Swapping side chains on a nanobody against an acyl carrier protein

The target was an acyl carrier protein from Actinomycetes: MPELTLEDHSRIKKIVCGVLEVDPDGLTDTDGFEDHGIDSVKAIEIITILEDELDITIDLAELERITNLERVYEIVATAR

The starting nanobody, numbered sequentially like the target: EVQLVESGGGLVQAGGSLRLSCVASGIILSRSAMAWYRQPPGNERDWVATISRKRTIYADSVKGRFTVSRDNAKNTLYLQMNSLEPEDTATYYCWDIRRRIWGQGTLVTVSS

This is the structural model for those sequences.
């Protein structure tokens, strides 16, 4: 199983925080996106940018798992 | 400086078709991740479709009826809508995902 580098984590966090319009310094890996205005539209945006930036394909069944950074890291690691 | 302008909306009977256009300026549309969204009257914004360099994906409610395409020469994004139903009535917007820029919208009304 390929592991995400520190660079990968930083890049993913920037993408997620950009969509949520949250300061990266203010978001921990376990903070729920629900508190930051996530909805299904923003979840699609996150997946689309991640796929394009990281050249991966994410199963749309994963939309329900776009709930905090830990889950996003797992989703990306699995899709590699 | 980036602008997105939607057009092509109007009144159409159920079962009909329309093609919406989104003309972009200040960006290279063929290299951008773009989306179509719609806002039904009195409701929240709904995702319709996304087009990126990797793939085009559609919401289940429009799959098989709507098609997204681009015309690089005109820097224009299209939404071809077939088999329209009254529930498709909405203001339709194109959206530049990375820049988070909306167009002004174009109204589609589908009558029964």

All structures and outcomes here were predicted by computer, and none was tested in the laboratory.

The first design, S52->R in the binder's CDR2, pushed predicted binding downward from that of the starting nanobody, the current lead. The serine had only grazed target T48, and with arginine the complex could not be modelled reliably. An acidic surface might seem to invite a positive charge, but this position may have lacked room for a long side chain.

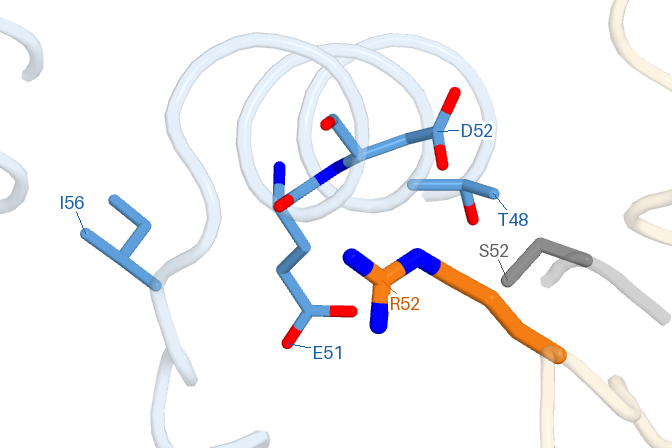
S52->R is shown near target T48, E51 and D52, with the old side chain gray, the new one orange and target residues blue. In every panel, a dashed line is a polar contact in that particular model; the text follows the consensus of the predictions, so the two can differ.

Predicted affinity for the S52->Q/R55->I variant, changed twice in CDR2, fell sharply. The binder's R55 had formed a salt bridge with target E51 and a hydrogen bond to the backbone of I58, neither possible for an isoleucine side chain. No dependable binding arrangement emerged, and either swap could have been responsible.

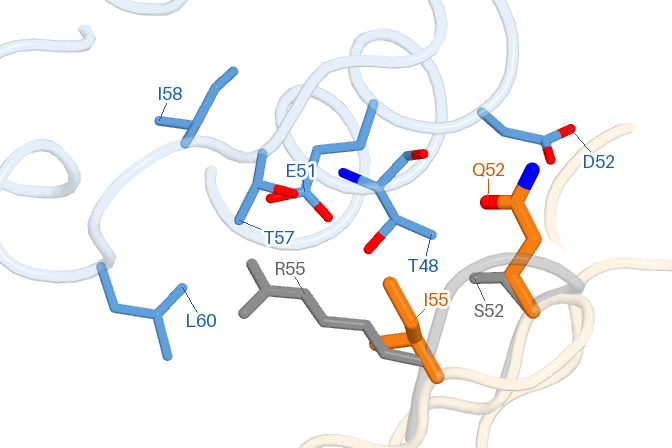
S52->Q/R55->I is overlaid on the earlier pose, near target T48, E51 and I58.

After R55->L alone, the binder was expected to hold the target about as tightly as the current lead did. Leucine gave up the arginine's polar links and rested against target T48. Nearby, binder R53 gained a salt bridge to target D55 and binder K54 a hydrogen bond to target T57, which may have compensated. The lead was kept.

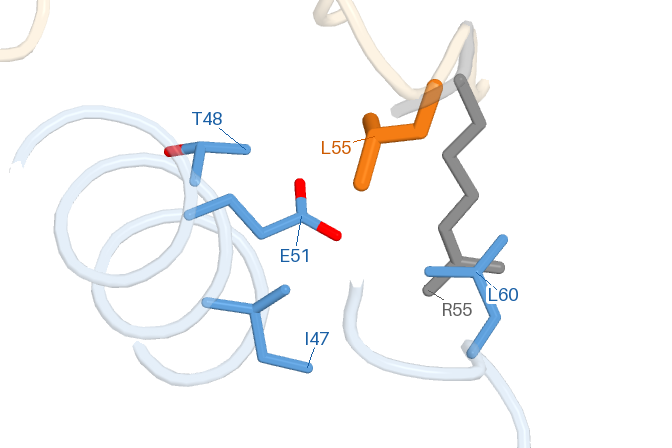
R55->L is shown near target T48, E51 and L60, with the old binder overlaid on the new pose.

In terms of predicted binding, K54->H in CDR2 left the binder on par with the current lead. Lysine had paired with target D55 and lain against I56. Histidine hydrogen-bonded to D55 and the backbone of E51 instead, apparently a fair exchange for the salt bridge. It was not retained.

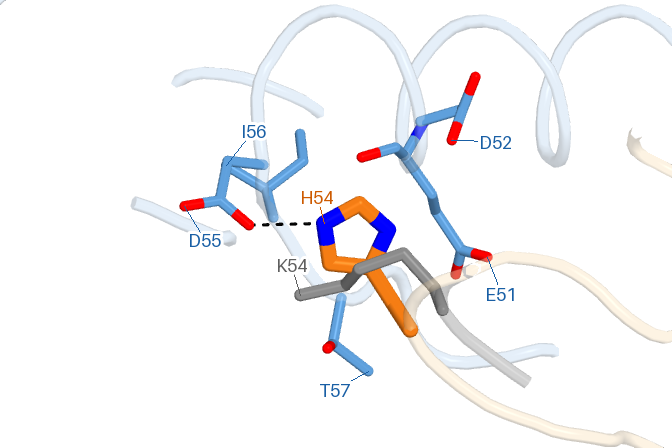
K54->H is shown beside target E51, D55 and I56.

Taken together, K54->I/R55->T/R98->A moved predicted binding neither up nor down. These swaps in CDR2 and CDR3 removed salt bridges to target D55, E51 and E53. In their place, the binder's I54 lay against target E51 and T57, its T55 against L60, and its A98 against I49. New packing perhaps offset the lost charge pairs, and the lead stood.

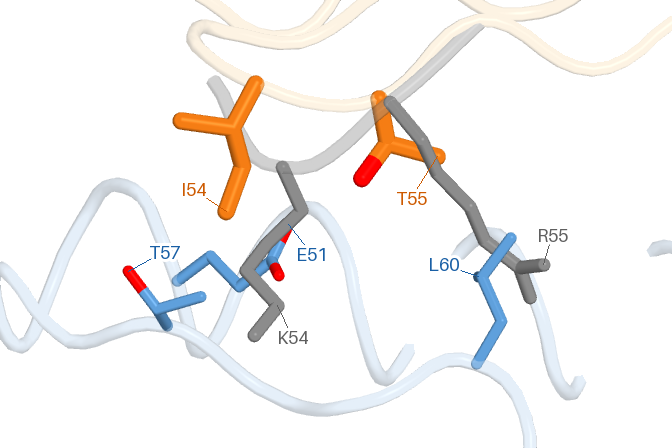
K54->I and R55->T are shown near target E51, T57 and L60, with the old binder overlaid on the new pose.

Predicted affinity for the CDR3 variant R98->H/R100->K stayed about the same. H98 traded the salt bridge with target E53 for a hydrogen bond to D52 and contact with I49. R100 had reached target V19, E21 and E45, whereas lysine hydrogen-bonded only to the backbone of G18. The pair was not carried forward.

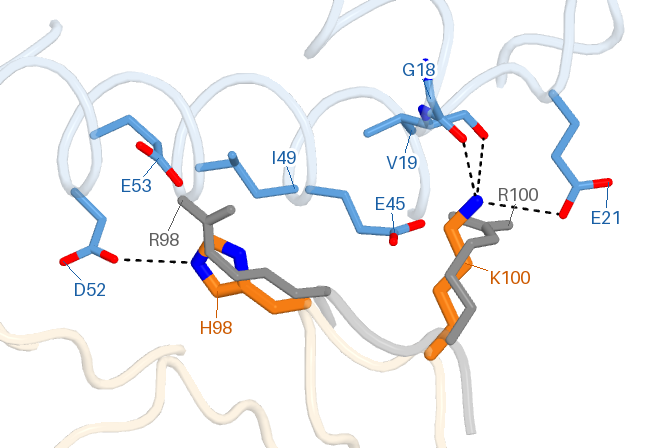
R98->H/R100->K is shown with target G18, E21, E45, D52 and E53.

After A33->H in CDR1, the modelled binder held the target far more tightly than the current lead did. Alanine had scarcely reached target T48. Histidine lay against T48 and I49 and hydrogen-bonded to T48 and D52, while binder R53 also settled against target D52. A small ring with polar nitrogens evidently suited this partly greasy, partly acidic stretch of helix. This design became the lead.

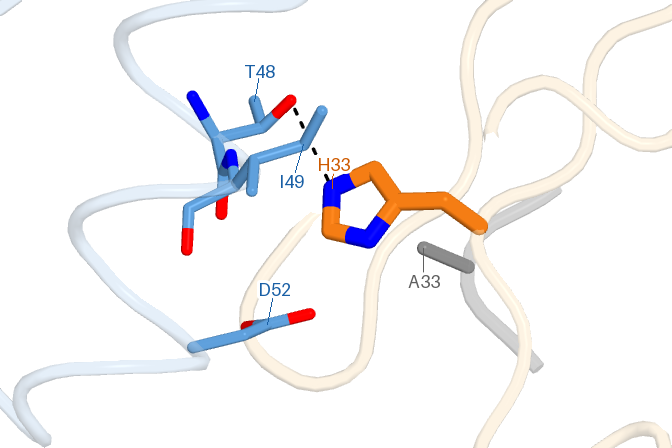
A33->H is shown facing target T48, I49 and D52.

For binding the target, H33->Y was predicted to make the binder far inferior to the current lead. Tyrosine still touched target I49 and D52 and found a hydrogen bond to E53, but it lost histidine's bonds to T48 and D52. The longer ring probably carried its polar group past those partners, so histidine stayed.

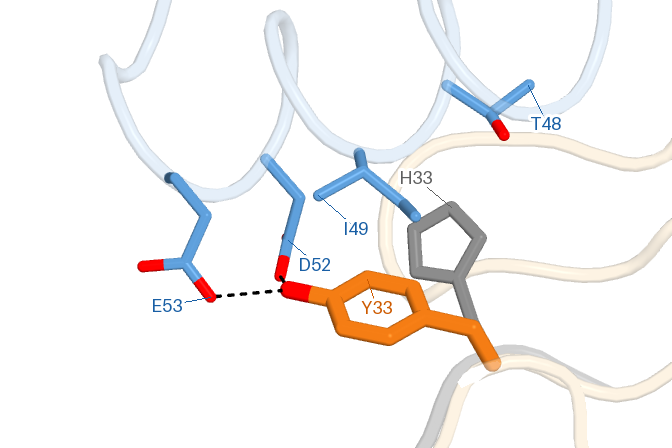
H33->Y is shown with target T48, I49, D52 and E53.

The next design, M34->L/R100->K, pushed predicted binding upward. Position 34 in CDR1 had no lasting contact with the target as either residue. In CDR3, lysine preserved the salt bridge to target E21 and added a hydrogen bond to the backbone of G18, although binder H33 lost touch with target T48. The contacts did not settle which swap helped, and both entered the lead.

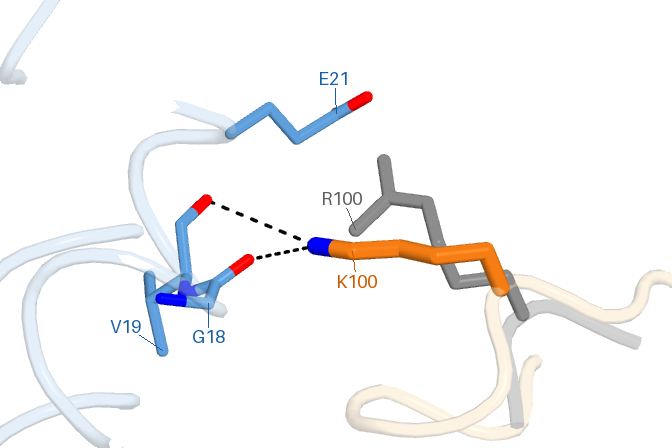
R100->K is shown near target G18, V19 and E21.

Predicted affinity for the CDR2 variant R53->K was essentially unchanged. Both residues hydrogen-bonded to target D52 through their own backbone, so the choice between the two basic side chains seemed to matter little. The lead kept its arginine.

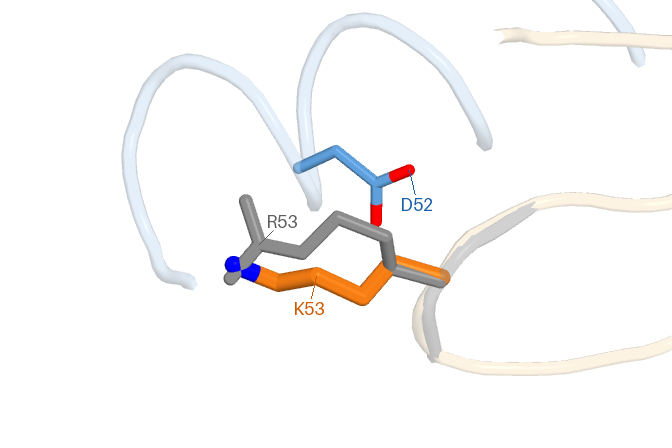
R53->K is shown beside target D52.

After L29->V/R53->P/I97->V, one swap in each CDR, the binder was expected to grip more tightly than the current lead. Position 29 made no sustained target contact, and V97 lay against target E45 as isoleucine had. Proline, which has no backbone NH to donate, replaced the hydrogen bond to target D52 with close packing. Binder H33 and R55 regained contact with target T48, and binder K54 reached D52. Proline may have steadied the loop, but no swap was tested alone, and all three joined the lead.

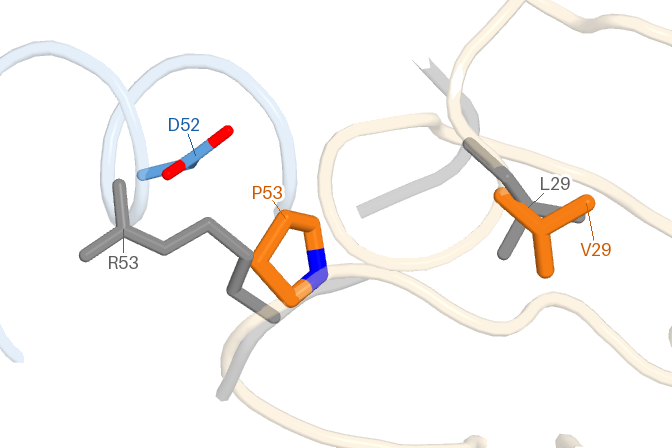
R53->P and L29->V are shown with target D52.

In predicted binding, T50->K/V97->I left the binder far behind the current lead. In CDR2, threonine had only brushed target I44 and T48, while lysine pressed against both and formed a salt bridge with E51. In CDR3, I97 added contact with T48. However, the binder shifted: its H33 lost target I49 and the hydrogen bond to D52, and its P53 left D52. The new contacts seemingly cost more valuable ones, and the design was dropped.

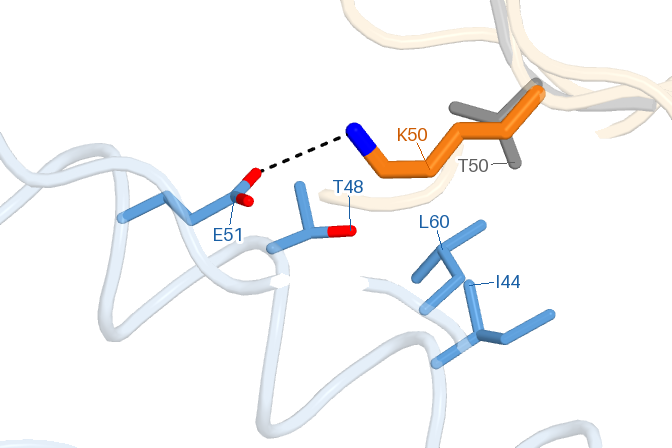
T50->K is shown near target I44, T48 and E51, with the old binder overlaid on the new pose.

The combination K54->R/V97->T/K100->R drove predicted binding downward. R54 kept the salt bridge to target D55 and added hydrogen bonds to the backbone of E51 and I56. T97 still touched target E45, and R100 still paired with E21. These contacts did not explain the decline, and the lead remained.

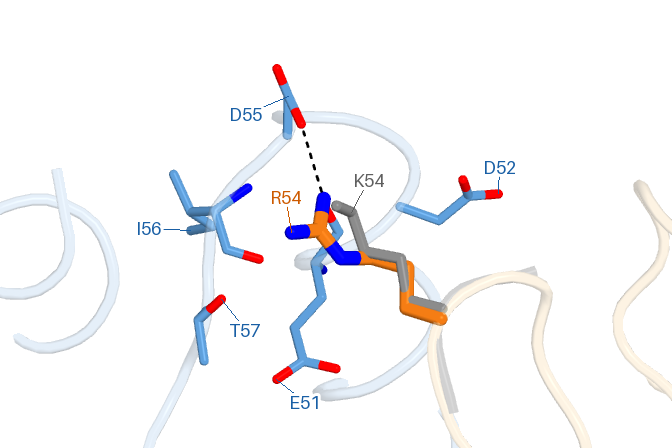
K54->R is shown with target E51, D52, D55 and I56.

Predicted affinity for the R55->V/I57->F/V97->L variant dropped steeply, and no trustworthy complex was obtained. In the lead, R55 touched target T48 and L60 besides bonding to E51 and I58, I57 in CDR2 lay against target I44 and L60, and V97 met target E45. Lost polar links or crowding by phenylalanine or leucine could each have contributed.

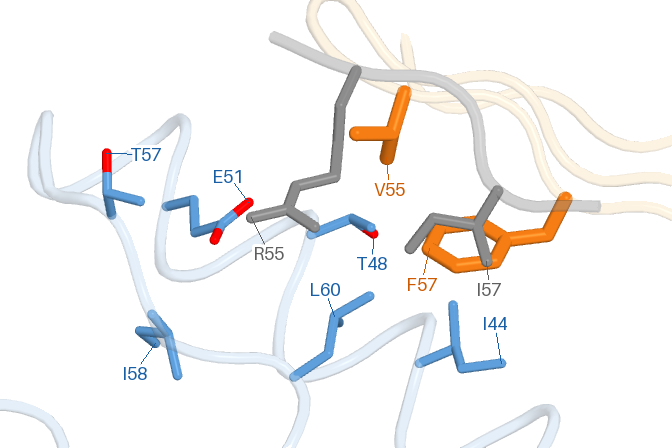
R55->V and I57->F are shown near target I44, E51, I58 and L60.

After T50->R/S52->R/K100->L, the binder was predicted to hold on far more loosely than the current lead, and its placement was uncertain. Long arginines replaced small residues close to target T48, while leucine could not keep the salt bridge to target E21. Crowding would fit the earlier results at binder positions 50 and 52, though it was not isolated here.

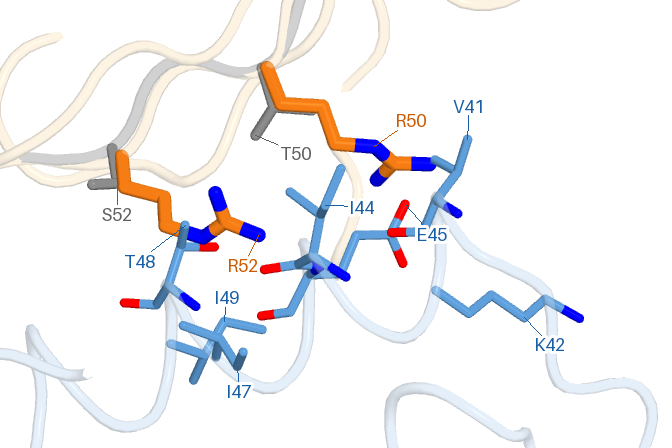
T50->R and S52->R are overlaid on the earlier pose, near target I44, E45 and T48.

As a binder, the H33->Y/K54->R/K100->R variant was computed to be much inferior to the current lead, with no credible docking. Both arginines retained the charge that had paired with target D55 and E21, but tyrosine removed the histidine that bonded to target D52. That swap had been costly alone and was the likeliest cause, although both arginines had also appeared in a weaker design.

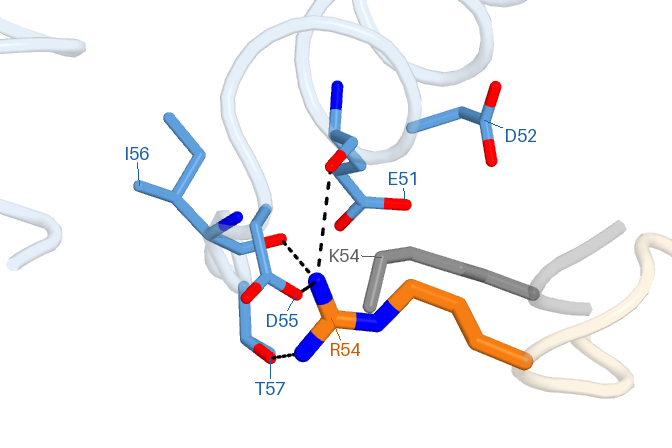
K54->R is shown near target E51, D52 and D55.

Restoring two starting residues, H33->A/P53->R, sent predicted binding sharply downward. Alanine hardly reached target T48 and D52 and lost I49. R53 made hydrogen bonds and a salt bridge to target D52, yet these did not rescue the design. The result agreed with the large gain when histidine was introduced alone, though losing proline may also have mattered.

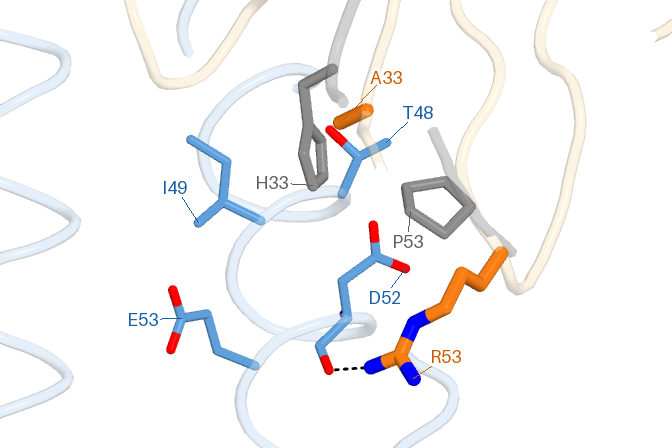
H33->A/P53->R is shown with target T48, I49 and D52.

Predicted affinity for the R55->H variant went down greatly. Histidine kept contact with target L60 and the hydrogen bond to the I58 backbone, but it left T48 and exchanged the E51 salt bridge for a hydrogen bond. Binder H33 lost its bond to target D52, and binder P53 and K54 lost contact with that aspartate. Because leucine and threonine had been tolerated at position 55 in the starting background, arginine may have mattered chiefly in supporting the later arrangement around D52.

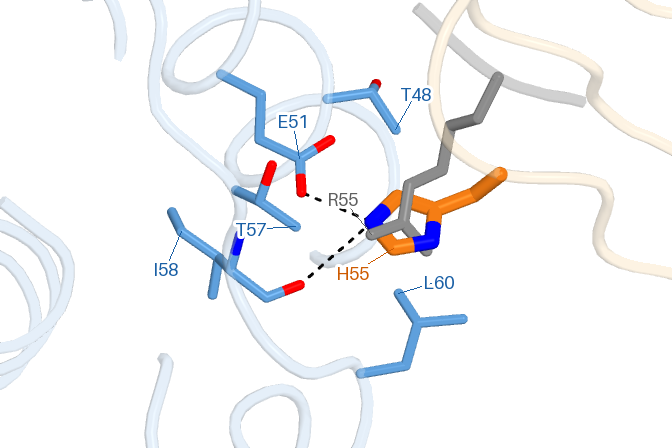
R55->H is shown with target T48, E51, I58 and L60.

The best design overall carried L29->V/A33->H/M34->L/R53->P/I97->V/R100->K. Its interface was modelled with confidence, and it was predicted to bind far better than the starting nanobody.

Its sequence was: EVQLVESGGGLVQAGGSLRLSCVASGIIVSRSHLAWYRQPPGNERDWVATISPKRTIYADSVKGRFTVSRDNAKNTLYLQMNSLEPEDTATYYCWDVRRKIWGQGTLVTVSS

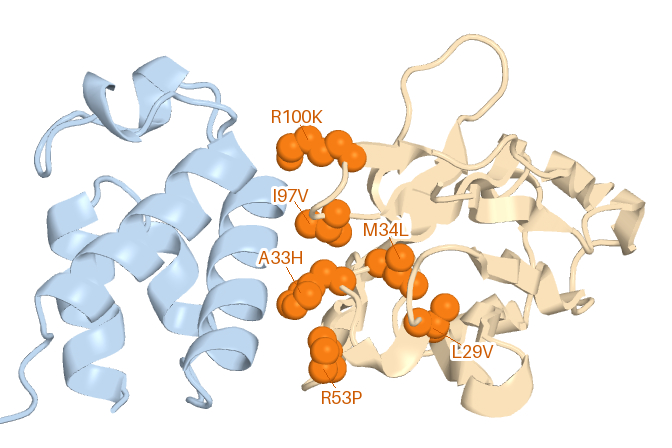
The final complex is shown with the target pale blue, the binder pale orange and the side chains that differ from the start as orange spheres.

The predictions favored a binder that covered the target helix from V41 to E53 and engaged D52 closely. The clearest preference was for histidine at binder position 33, lying against target T48 and I49 and hydrogen-bonding to D52. Alanine seemed too short there and tyrosine too long. Proline at binder position 53 also lay against D52, although its own contribution was never separated.

Around this center, the favored design placed positive charges opposite acidic residues: binder K54 with target D55, R55 with E51, R98 with E53 and K100 with E21. Several of these were replaceable in the starting design, but R55 mattered greatly in the final one. Nonpolar contact came from framework W47 against target V41 and I44, binder I57 against target I44 and L60, and binder V97 against target E45.

The predictions argued against long side chains at binder positions 50 and 52, where every design with a residue larger than the original threonine or serine fared worse. They also gave no support to adding charge simply because the target was acidic, since a new salt bridge did not make up for losing the fit around D52.